# A minibinder against the C-terminal domain of Arabidopsis SGF29

The target was the SGF29 C-terminal domain of SAGA-associated factor 29 homolog A from Arabidopsis thaliana. Its binding site consisted mostly of loops and strands, with aromatic side chains lying among many acidic ones.

Target sequence: EAYASLKGEQVAARVTAEDAEKDEWFVVKVIHFDRETKEVEVLDEEPGDDEEGGGQRTYKLSMSCILPFPKRNDPSSTQEFIPGKHVLAVYPGTTALYKATVISTPRKRKSDEYLLEFDDDEEDGALPQRTVPFHKVVALPEGHRQ

Starting minibinder, 69 residues: NPSSEEEERRRERVYLLRRRIRSLEQKLKYRLGPIFIEYANRGVSGIRPERDFRELRRLQEELAEAERQ

Co-folded model of the target and the binder:
Amino acid sequence: EAYASLKGEQVAARVTAEDAEKDEWFVVKVIHFDRETKEVEVLDEEPGDDEEGGGQRTYKLSMSCILPFPKRNDPSSTQEFIPGKHVLAVYPGTTALYKATVISTPRKRKSDEYLLEFDDDEEDGALPQRTVPFHKVVALPEGHRQ
Amino acid sequence: NPSSEEEERRRERVYLLRRRIRSLEQKLKYRLGPIFIEYANRGVSGIRPERDFRELRRLQEELAEAERQ
């Protein structure tokens, strides 16, 4: 039921190779939930390179590899992450999620965007602050490896 | 059969390395704007953001190795 309601929606998906040491999370679109195998079929809408024929790629993931984004049309029902909280967020200009720390919340900023510092953004000993819409931020999964 | 499974794991690893590379390139394009391509064609030493360019080169090396297998 809950997974059927995600059809057509973008989600964060962990598509990291089985023996990888770091988790990788990307934005993908849910296209099907297979009740027999308990797998979610997703579409990576990022265009492939020439070797892949330039087409989009689909693959199946277990439900544990999926994190729904907060609903865009119901921001008041979404619990805000407080300052200092570690999250995964879609990096601006990309379709990948990276670990970040909340600096300021949408409520405090009177906007639909968090102010975040991404962990790996260090430049000249400082971390730039970036704005990210609330519907592109999810809780950092327990056991996330970065 | 084992050789088919090994080939499938290689294809998946190659795909994921390429996906990580594309994402990092998008990140660098966001950080640097339209001059990203010029910086990507130089060496990585002394170019900001240095950490991201070092990681990009590392992933490209991993990809080249995976493609030789």

All structures and binding outcomes here are computed predictions, with no affinity measurements behind them. In each trial a script made substitutions in the current lead, the best design up to that point, and the result was compared with that lead. Target residues are always labelled as such; all others belong to the binder.

## The end of helix 1 and the start of helix 3

Trial 1 made V14I/S23V/K27M/R31I in helix 1, a set predicted to be harmless but no better than the start. I31 gave up the arginine's salt bridges to target D121 and E123. Meanwhile V23 settled against target T94 and A96, M27 reached target Y98 as well as Y91, and position 14 stayed out of steady contact. Added nonpolar contact may have offset the lost charge pairs. The set was not kept.

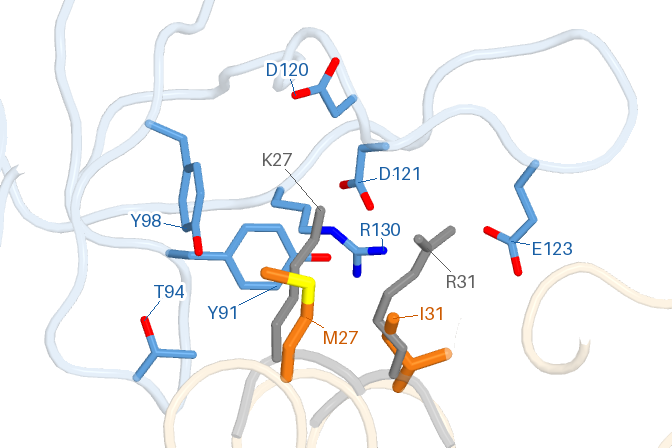
R31I and K27M near target Y91, Y98 and D121, with old side chains in gray, new ones in orange and target residues in blue. Here and below, any dashes link polar atoms that lie close in one sampled model; the description keeps to bonds found in a majority of the models.

In trial 2, Y30L/R31Q/R51H/R58E was computed to be strongly unfavorable. Y30 had rested on target Y91, P92 and R130, while R31 and the helix 3 residue R51 had paired with target D121, E123 and D120. R58 had no regular partner. The variant could not be placed reliably on the target, so its contacts are unknown, and no single substitution can be blamed.

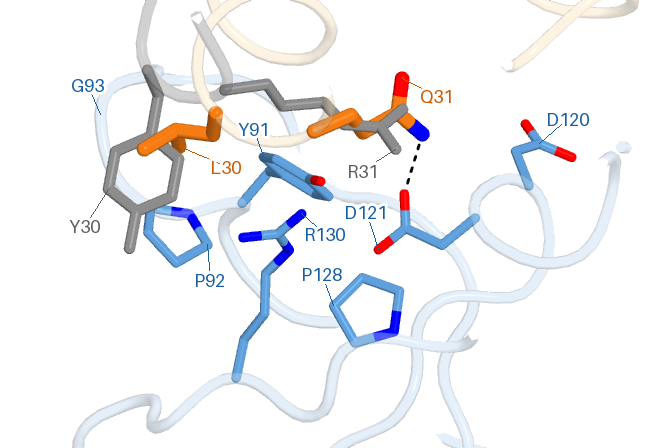
R31Q and Y30L with target Y91, P92, D121 and R130.

Trial 3 tested R51E alone, and it was predicted to be harmful. The salt bridge to target D120 disappeared, and the glutamate found no other partner. A negative charge probably suits this acidic loop poorly, although Q26 also lost its hydrogen bond to target E46.

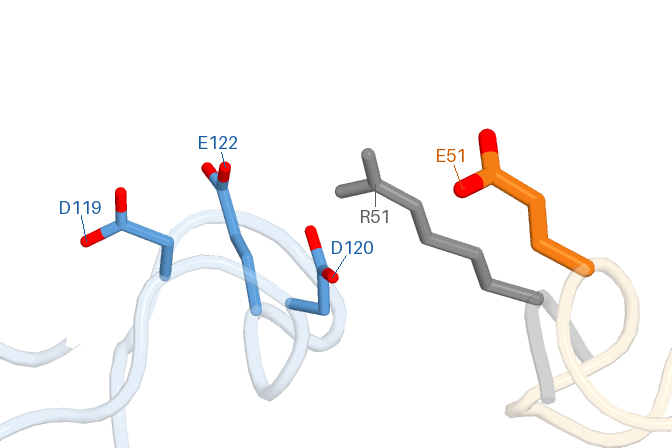
R51E near target D119, D120 and E122.

R31Y/I35S/I37G/E50A, in trial 4, was computed to be neutral. Y31 stayed against target D121 and replaced the arginine's salt bridges with hydrogen bonds to target E123 and the backbone of target E122. The A50 backbone also bonded to target E122, while positions 35 and 37 in helix 2 remained off the interface. A charge at position 31 thus seemed dispensable in this combination. The starting design remained the current lead.

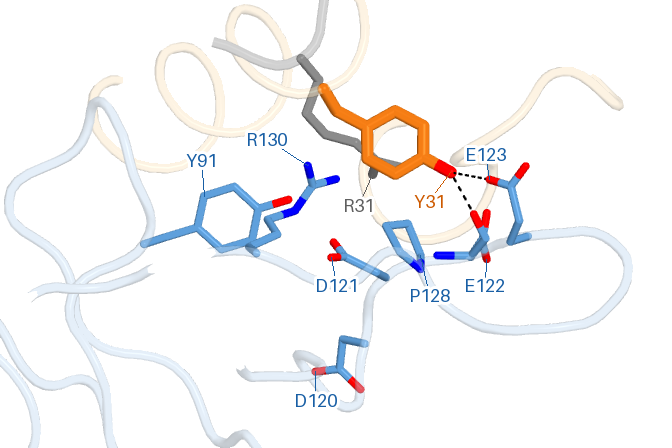
R31Y beside target D121, E122 and E123.

## The central face of helix 1

Trial 5 introduced R18Y/R19W/L24N, which was predicted to be very harmful. R18 had formed salt bridges with target D49 and E51. R19 had lain against target F26, paired with target D44 and hydrogen-bonded to target T95, whereas L24 only grazed target Y98. No dependable model of the new complex emerged, but replacing two arginines with bulky, uncharged rings plausibly spoiled the match to this acidic patch.

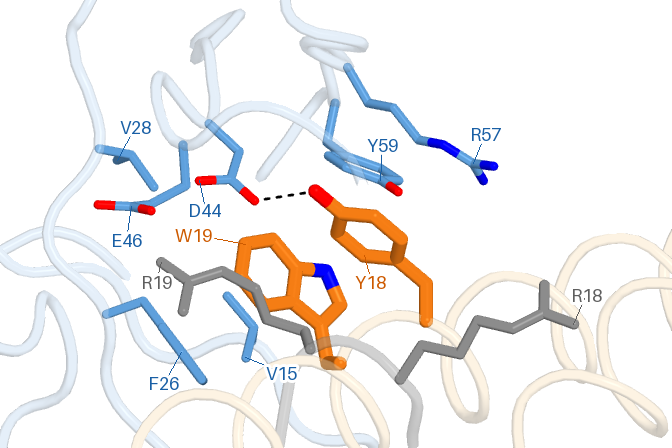
R19W and R18Y with target F26, D44 and E46.

Trial 6, E12F/S23T/F36Y, was computed to be favorable. Where E12 had no lasting contact, F12 laid its ring against target Y59, and nearby Y15 gained a hydrogen bond to that same tyrosine. T23, a methyl group larger than serine, rested on target A96, which S23 had only brushed. Position 36 in helix 2 stayed off the interface. Better packing along helix 1 is a likely explanation, though the contributions were not separated. This design became the current lead.

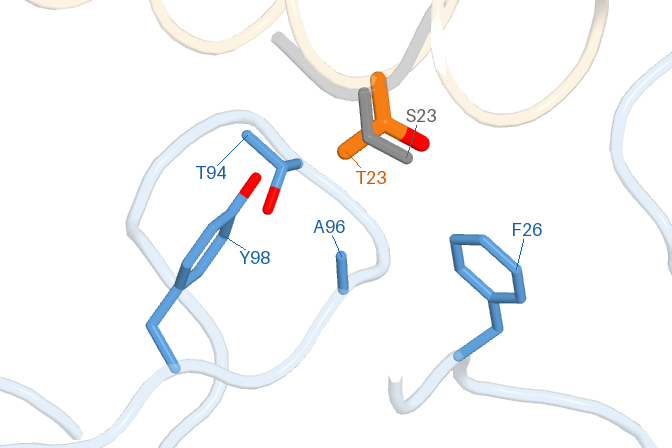
S23T among target F26, T94, A96 and Y98.

For trial 7, the substitutions F12L/R22F/K27V/R31H were computed to be strongly unfavorable. L12 only skimmed target Y59. F22 still lay against target E46 but lacked the arginine's salt bridges to target E46 and D49 and its hydrogen bond to the backbone of target P47. V27 no longer reached target Y98, and H31 traded salt bridges for hydrogen bonds to target Y91 and E123. These losses along the helix may have added up.

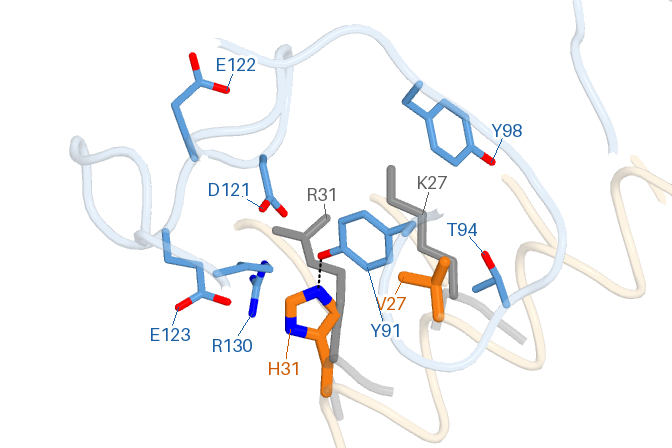
R31H and K27V near target Y91, Y98, D121 and E123.

K27M/A40R/E67K was predicted to be harmless in trial 8, and was not carried forward. Methionine touched target Y91 and Y98 as the lysine had, suggesting that a long, flexible chain mattered more there than charge. Positions 40 and 67, in helices 2 and 3, had no steady partners before or after.

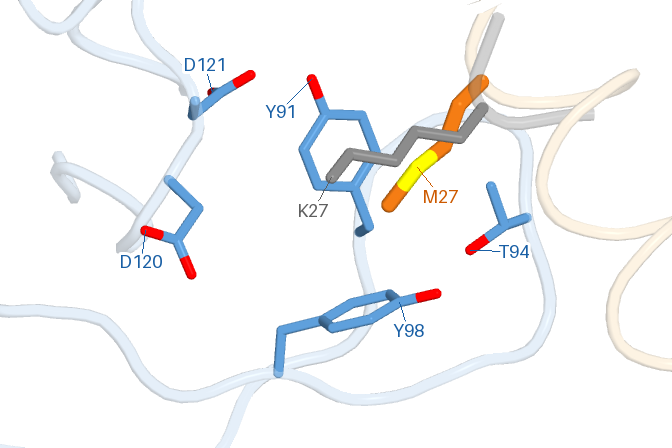
K27M beside target Y91 and Y98.

Trial 9 combined Y15I/R19L/Q26N/E50Y and was computed to be slightly unfavorable. I15 still touched target Y59 but lost the tyrosine's hydrogen bonds to target D44 and Y59. L19 made nonpolar contact with target V15 and F26 without the salt bridge to target D44. The shorter N26 lost the hydrogen bond to target E46, and Y50 made no stable contact. The binder also shifted on the target, and the contacts do not explain why so many losses cost so little.

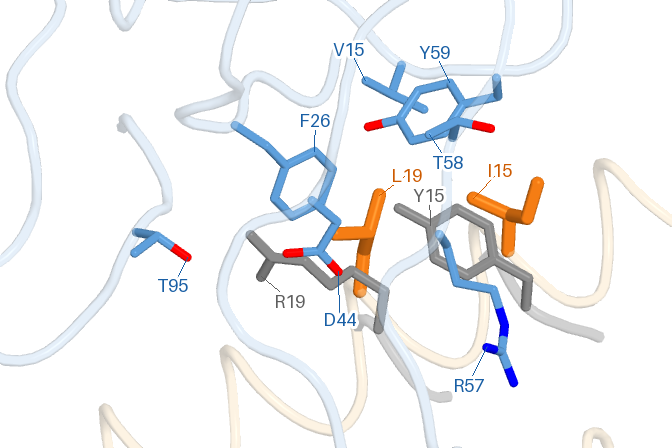
R19L and Y15I with target V15, F26, D44 and Y59.

In trial 10, R18H/T23F/R48H was predicted to be harmful. H18 hydrogen-bonded to target D49, where the arginine had made salt bridges to target D49 and E52. Loop residue 48 lost its pairing with target D124. F23 spread over target F26, T95 and A96, but R22 came away from target E46. The extra packing apparently failed to make up for the missing charge pairs.

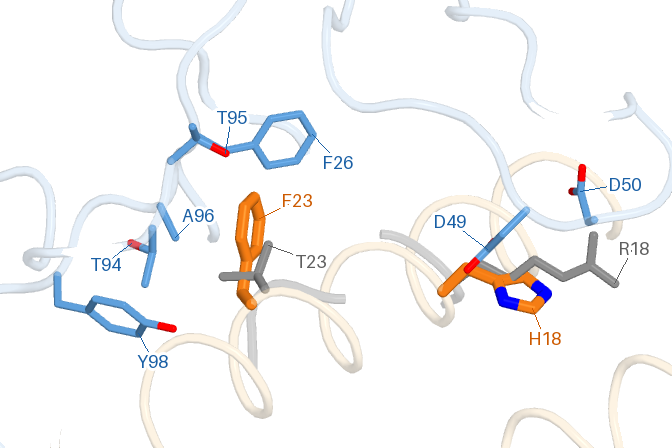
T23F and R18H near target F26, D49, T95 and A96.

The trial 11 set, Y15R/E25M/Q26E/R51E, was computed to be unfavorable. R15 found a salt bridge to target E52 but gave up the hydrogen bonds to target D44 and Y59. E26 put a negative charge beside target E46, turning a hydrogen bond into probable repulsion. Neither M25 nor E51 engaged the target steadily.

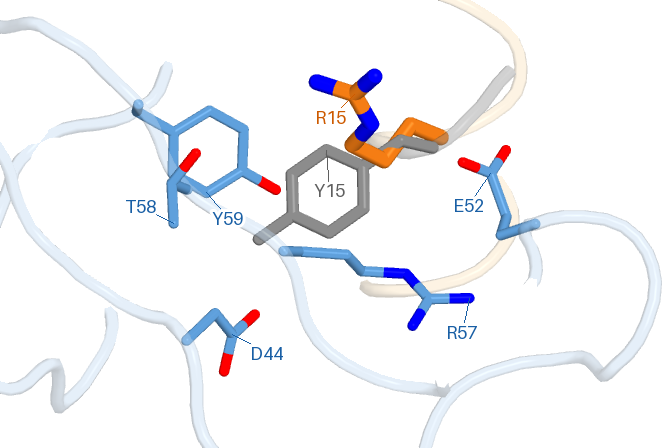
Y15R among target D44, E52, R57 and Y59.

Trial 12 made F12M/Q26E/R48S, and the combination was predicted to be harmful. M12 preserved contact with target Y59, while S48 exchanged the salt bridge to target D124 for contacts with target E122 and E123. E26 again sat close to target E46. That recurring pair of like charges is a reasonable suspect, although Q26E was never tested alone.

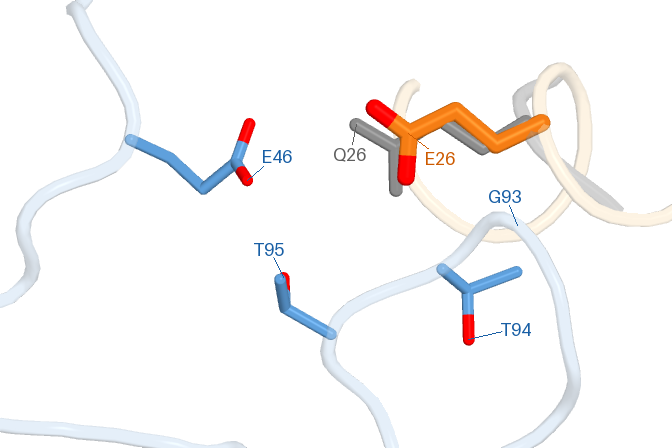
Q26E beside target E46 and T94.

## The flanks of helix 1 and the target's acidic loops

Trial 13 brought in V14I/K29R/I37L/A40R, predicted to be slightly helpful. None of these positions in helices 1 and 2 held a steady target contact in either form. Elsewhere, R31 moved its hydrogen bond from the backbone of target D121 to that of target E122. The contacts offer no clear reason for the gain. All four substitutions passed into the current lead.

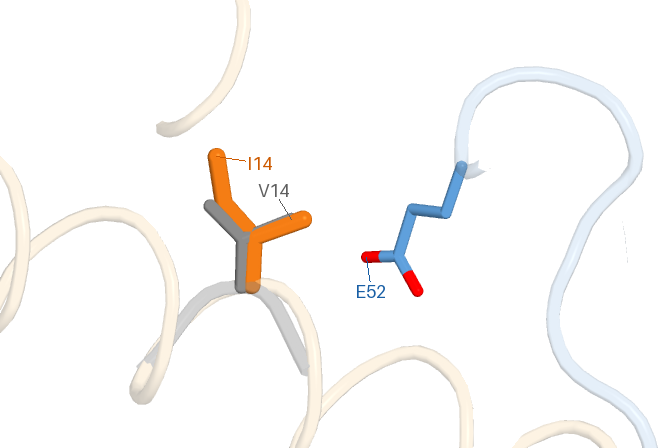
V14I shown with target E52.

With R11E/F12W/R18K, trial 14 was computed to be neutral and left the current lead in place. W12 retained contact with target V15 and Y59, reached target R57 and hydrogen-bonded to the backbone of target T16. K18 kept the salt bridge to target D49 but not those to target E51 and E52. Position 11 only grazed target R57 with either side chain. Gains and losses may have cancelled.

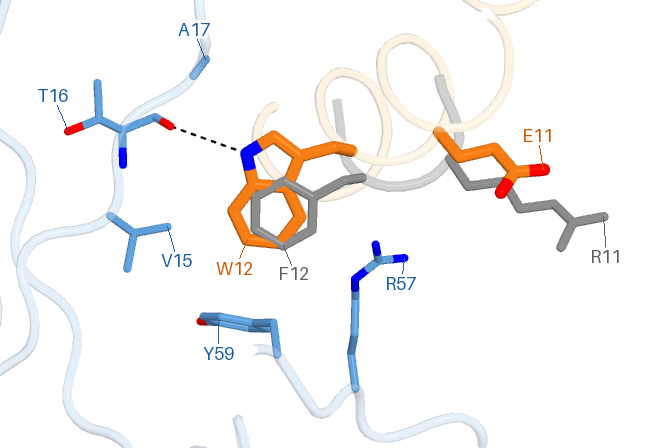
F12W and R11E near target V15, T16, R57 and Y59.

Q26T/R31L/R51Y/E67N, the trial 15 set, was predicted to be very harmful. T26 stayed on target T94 but lost the hydrogen bond to target E46, and R22 lost its salt bridge to that glutamate too. L31 made only glancing contacts, Y51 hydrogen-bonded to target K22, and N67 hardly met the target. Loosening around target E46 may have contributed, alongside the loss of two arginines near acidic residues.

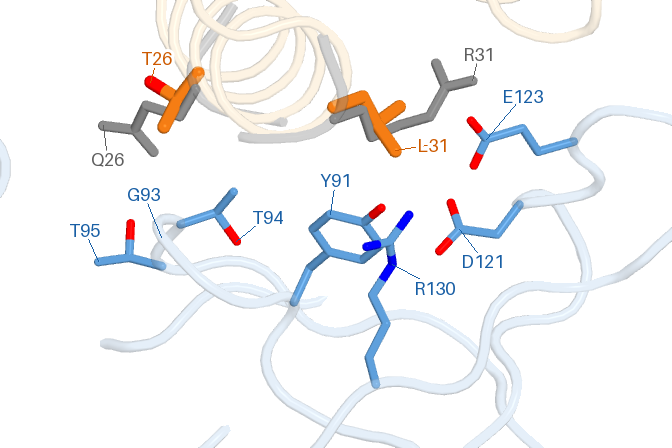
R31L and Q26T with target Y91, T94, D121 and R130.

Trial 16 tested R11D/I14N/R31M, which was predicted to be harmless and was not kept. M31 lay against target Y91, shedding both the salt bridge to target D121 and the like-charge approach to target R130. Those effects may have balanced. Positions 11 and 14 still had little or no contact.

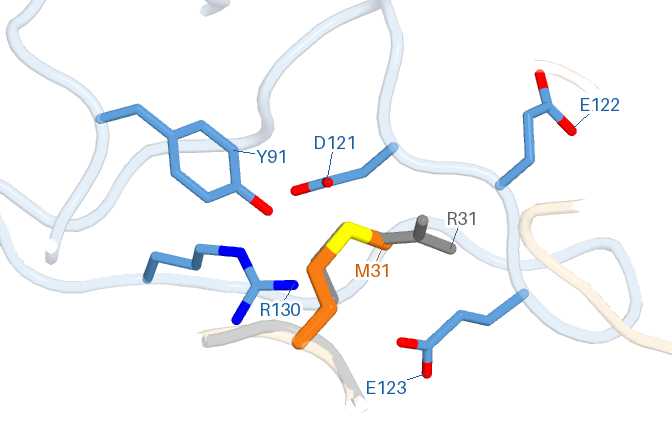
R31M beside target Y91, D121 and R130.

The single substitution K27I, in trial 17, was computed to be unfavorable. Isoleucine touched target Y91 and Y98, where the current lead's lysine touched only the former. However, T23 left target A96 and Y15 left target R57. Since methionine had been tolerated and valine had belonged to a harmful set, branching close to the backbone at position 27 may disturb how the helix sits.

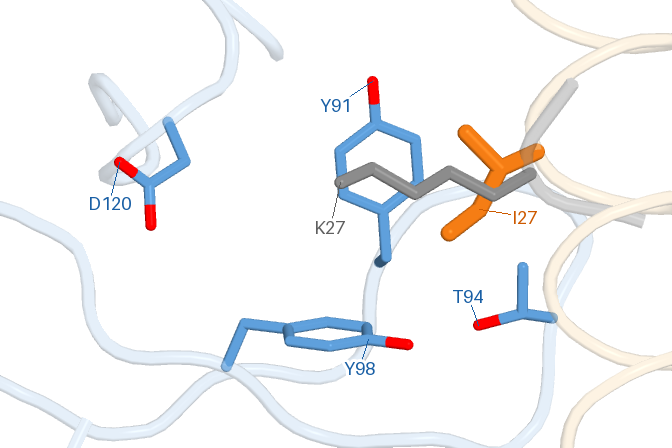
K27I near target Y91, T94 and Y98.

The single substitution R31I, in trial 18, was computed to be slightly favorable. Isoleucine kept the contact with target Y91, lost the salt bridge to target D121 and removed a positive charge from beside target R130. P49 and the E50 backbone now engaged target E122, and R51 hydrogen-bonded to the backbone of target D121. That closer fit of the target loop may explain the gain better than charge removal alone, since other uncharged residues at position 31, and isoleucine itself, had brought no benefit in combinations. R31I joined the current lead.

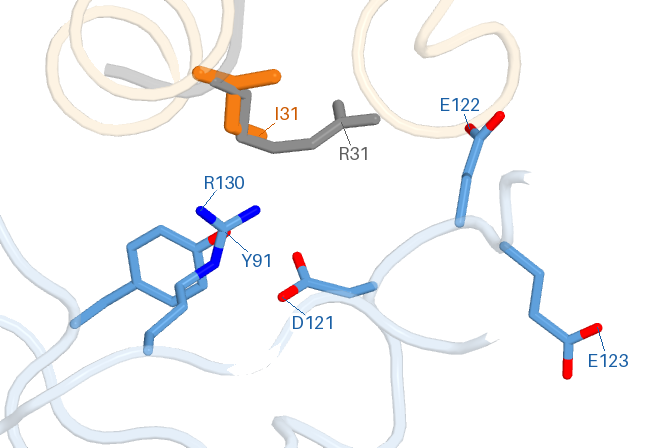
R31I among target Y91, D121, E122 and R130.

Trial 19 made P49V/E50A/F53Y/E67K in helix 3 and the loop before it, and was predicted to be harmless, with no gain. Positions 49 and 50 let go of target E122, and R51 lost its hydrogen bonds to the backbone of target D120 and D121. A new salt bridge from K67 to target E51 possibly compensated, while position 53 stayed off the interface. The set was not adopted.

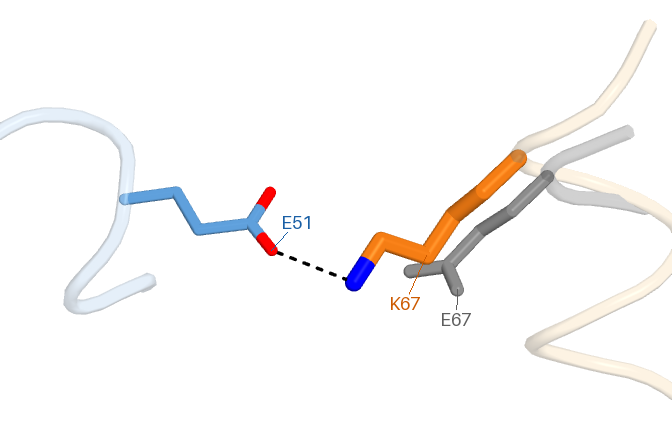
E67K shown with target E51.

## The interface as a whole

The best design came from trial 18 and carried E12F/V14I/S23T/K29R/R31I/F36Y/I37L/A40R. It was computed to be far more favorable than the start, and its interface was modelled with confidence.

Final sequence: NPSSEEEERRRFRIYLLRRRIRTLEQKLRYILGPIYLEYRNRGVSGIRPERDFRELRRLQEELAEAERQ

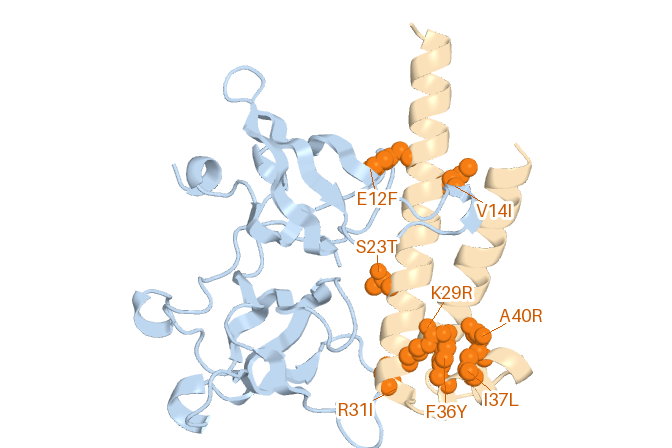
The final complex, with the target in pale blue, the binder in pale orange and side chains that differ from the start as orange spheres.

The predictions favored a binder whose first helix met the target's acidic residues with arginines and hydrogen-bond donors. R18 paired with target D49 and E52, R19 with target D44, R20 with target E24 and R22 with target E46. Y15 hydrogen-bonded to target D44 and Y59, and Q26 to target E46. Every set that replaced Y15, R19, R22 or Q26 was unfavorable to some degree, though none of these positions was changed alone.

Around that polar core, the predictions favored an aromatic ring at position 12 against target Y59, a small residue such as threonine at 23 against target A96, and a long, unbranched chain at 27 against target Y91. Y30 covered target P92 and R130, isoleucine had a slight edge over arginine at 31, and R51 met the loop around target D120. The clearest things to avoid, each tested alone, were glutamate at 51 and isoleucine at 27. The combined substitutions also argued against an acid at 26 and against removing positive charge from positions 18, 19 and 22.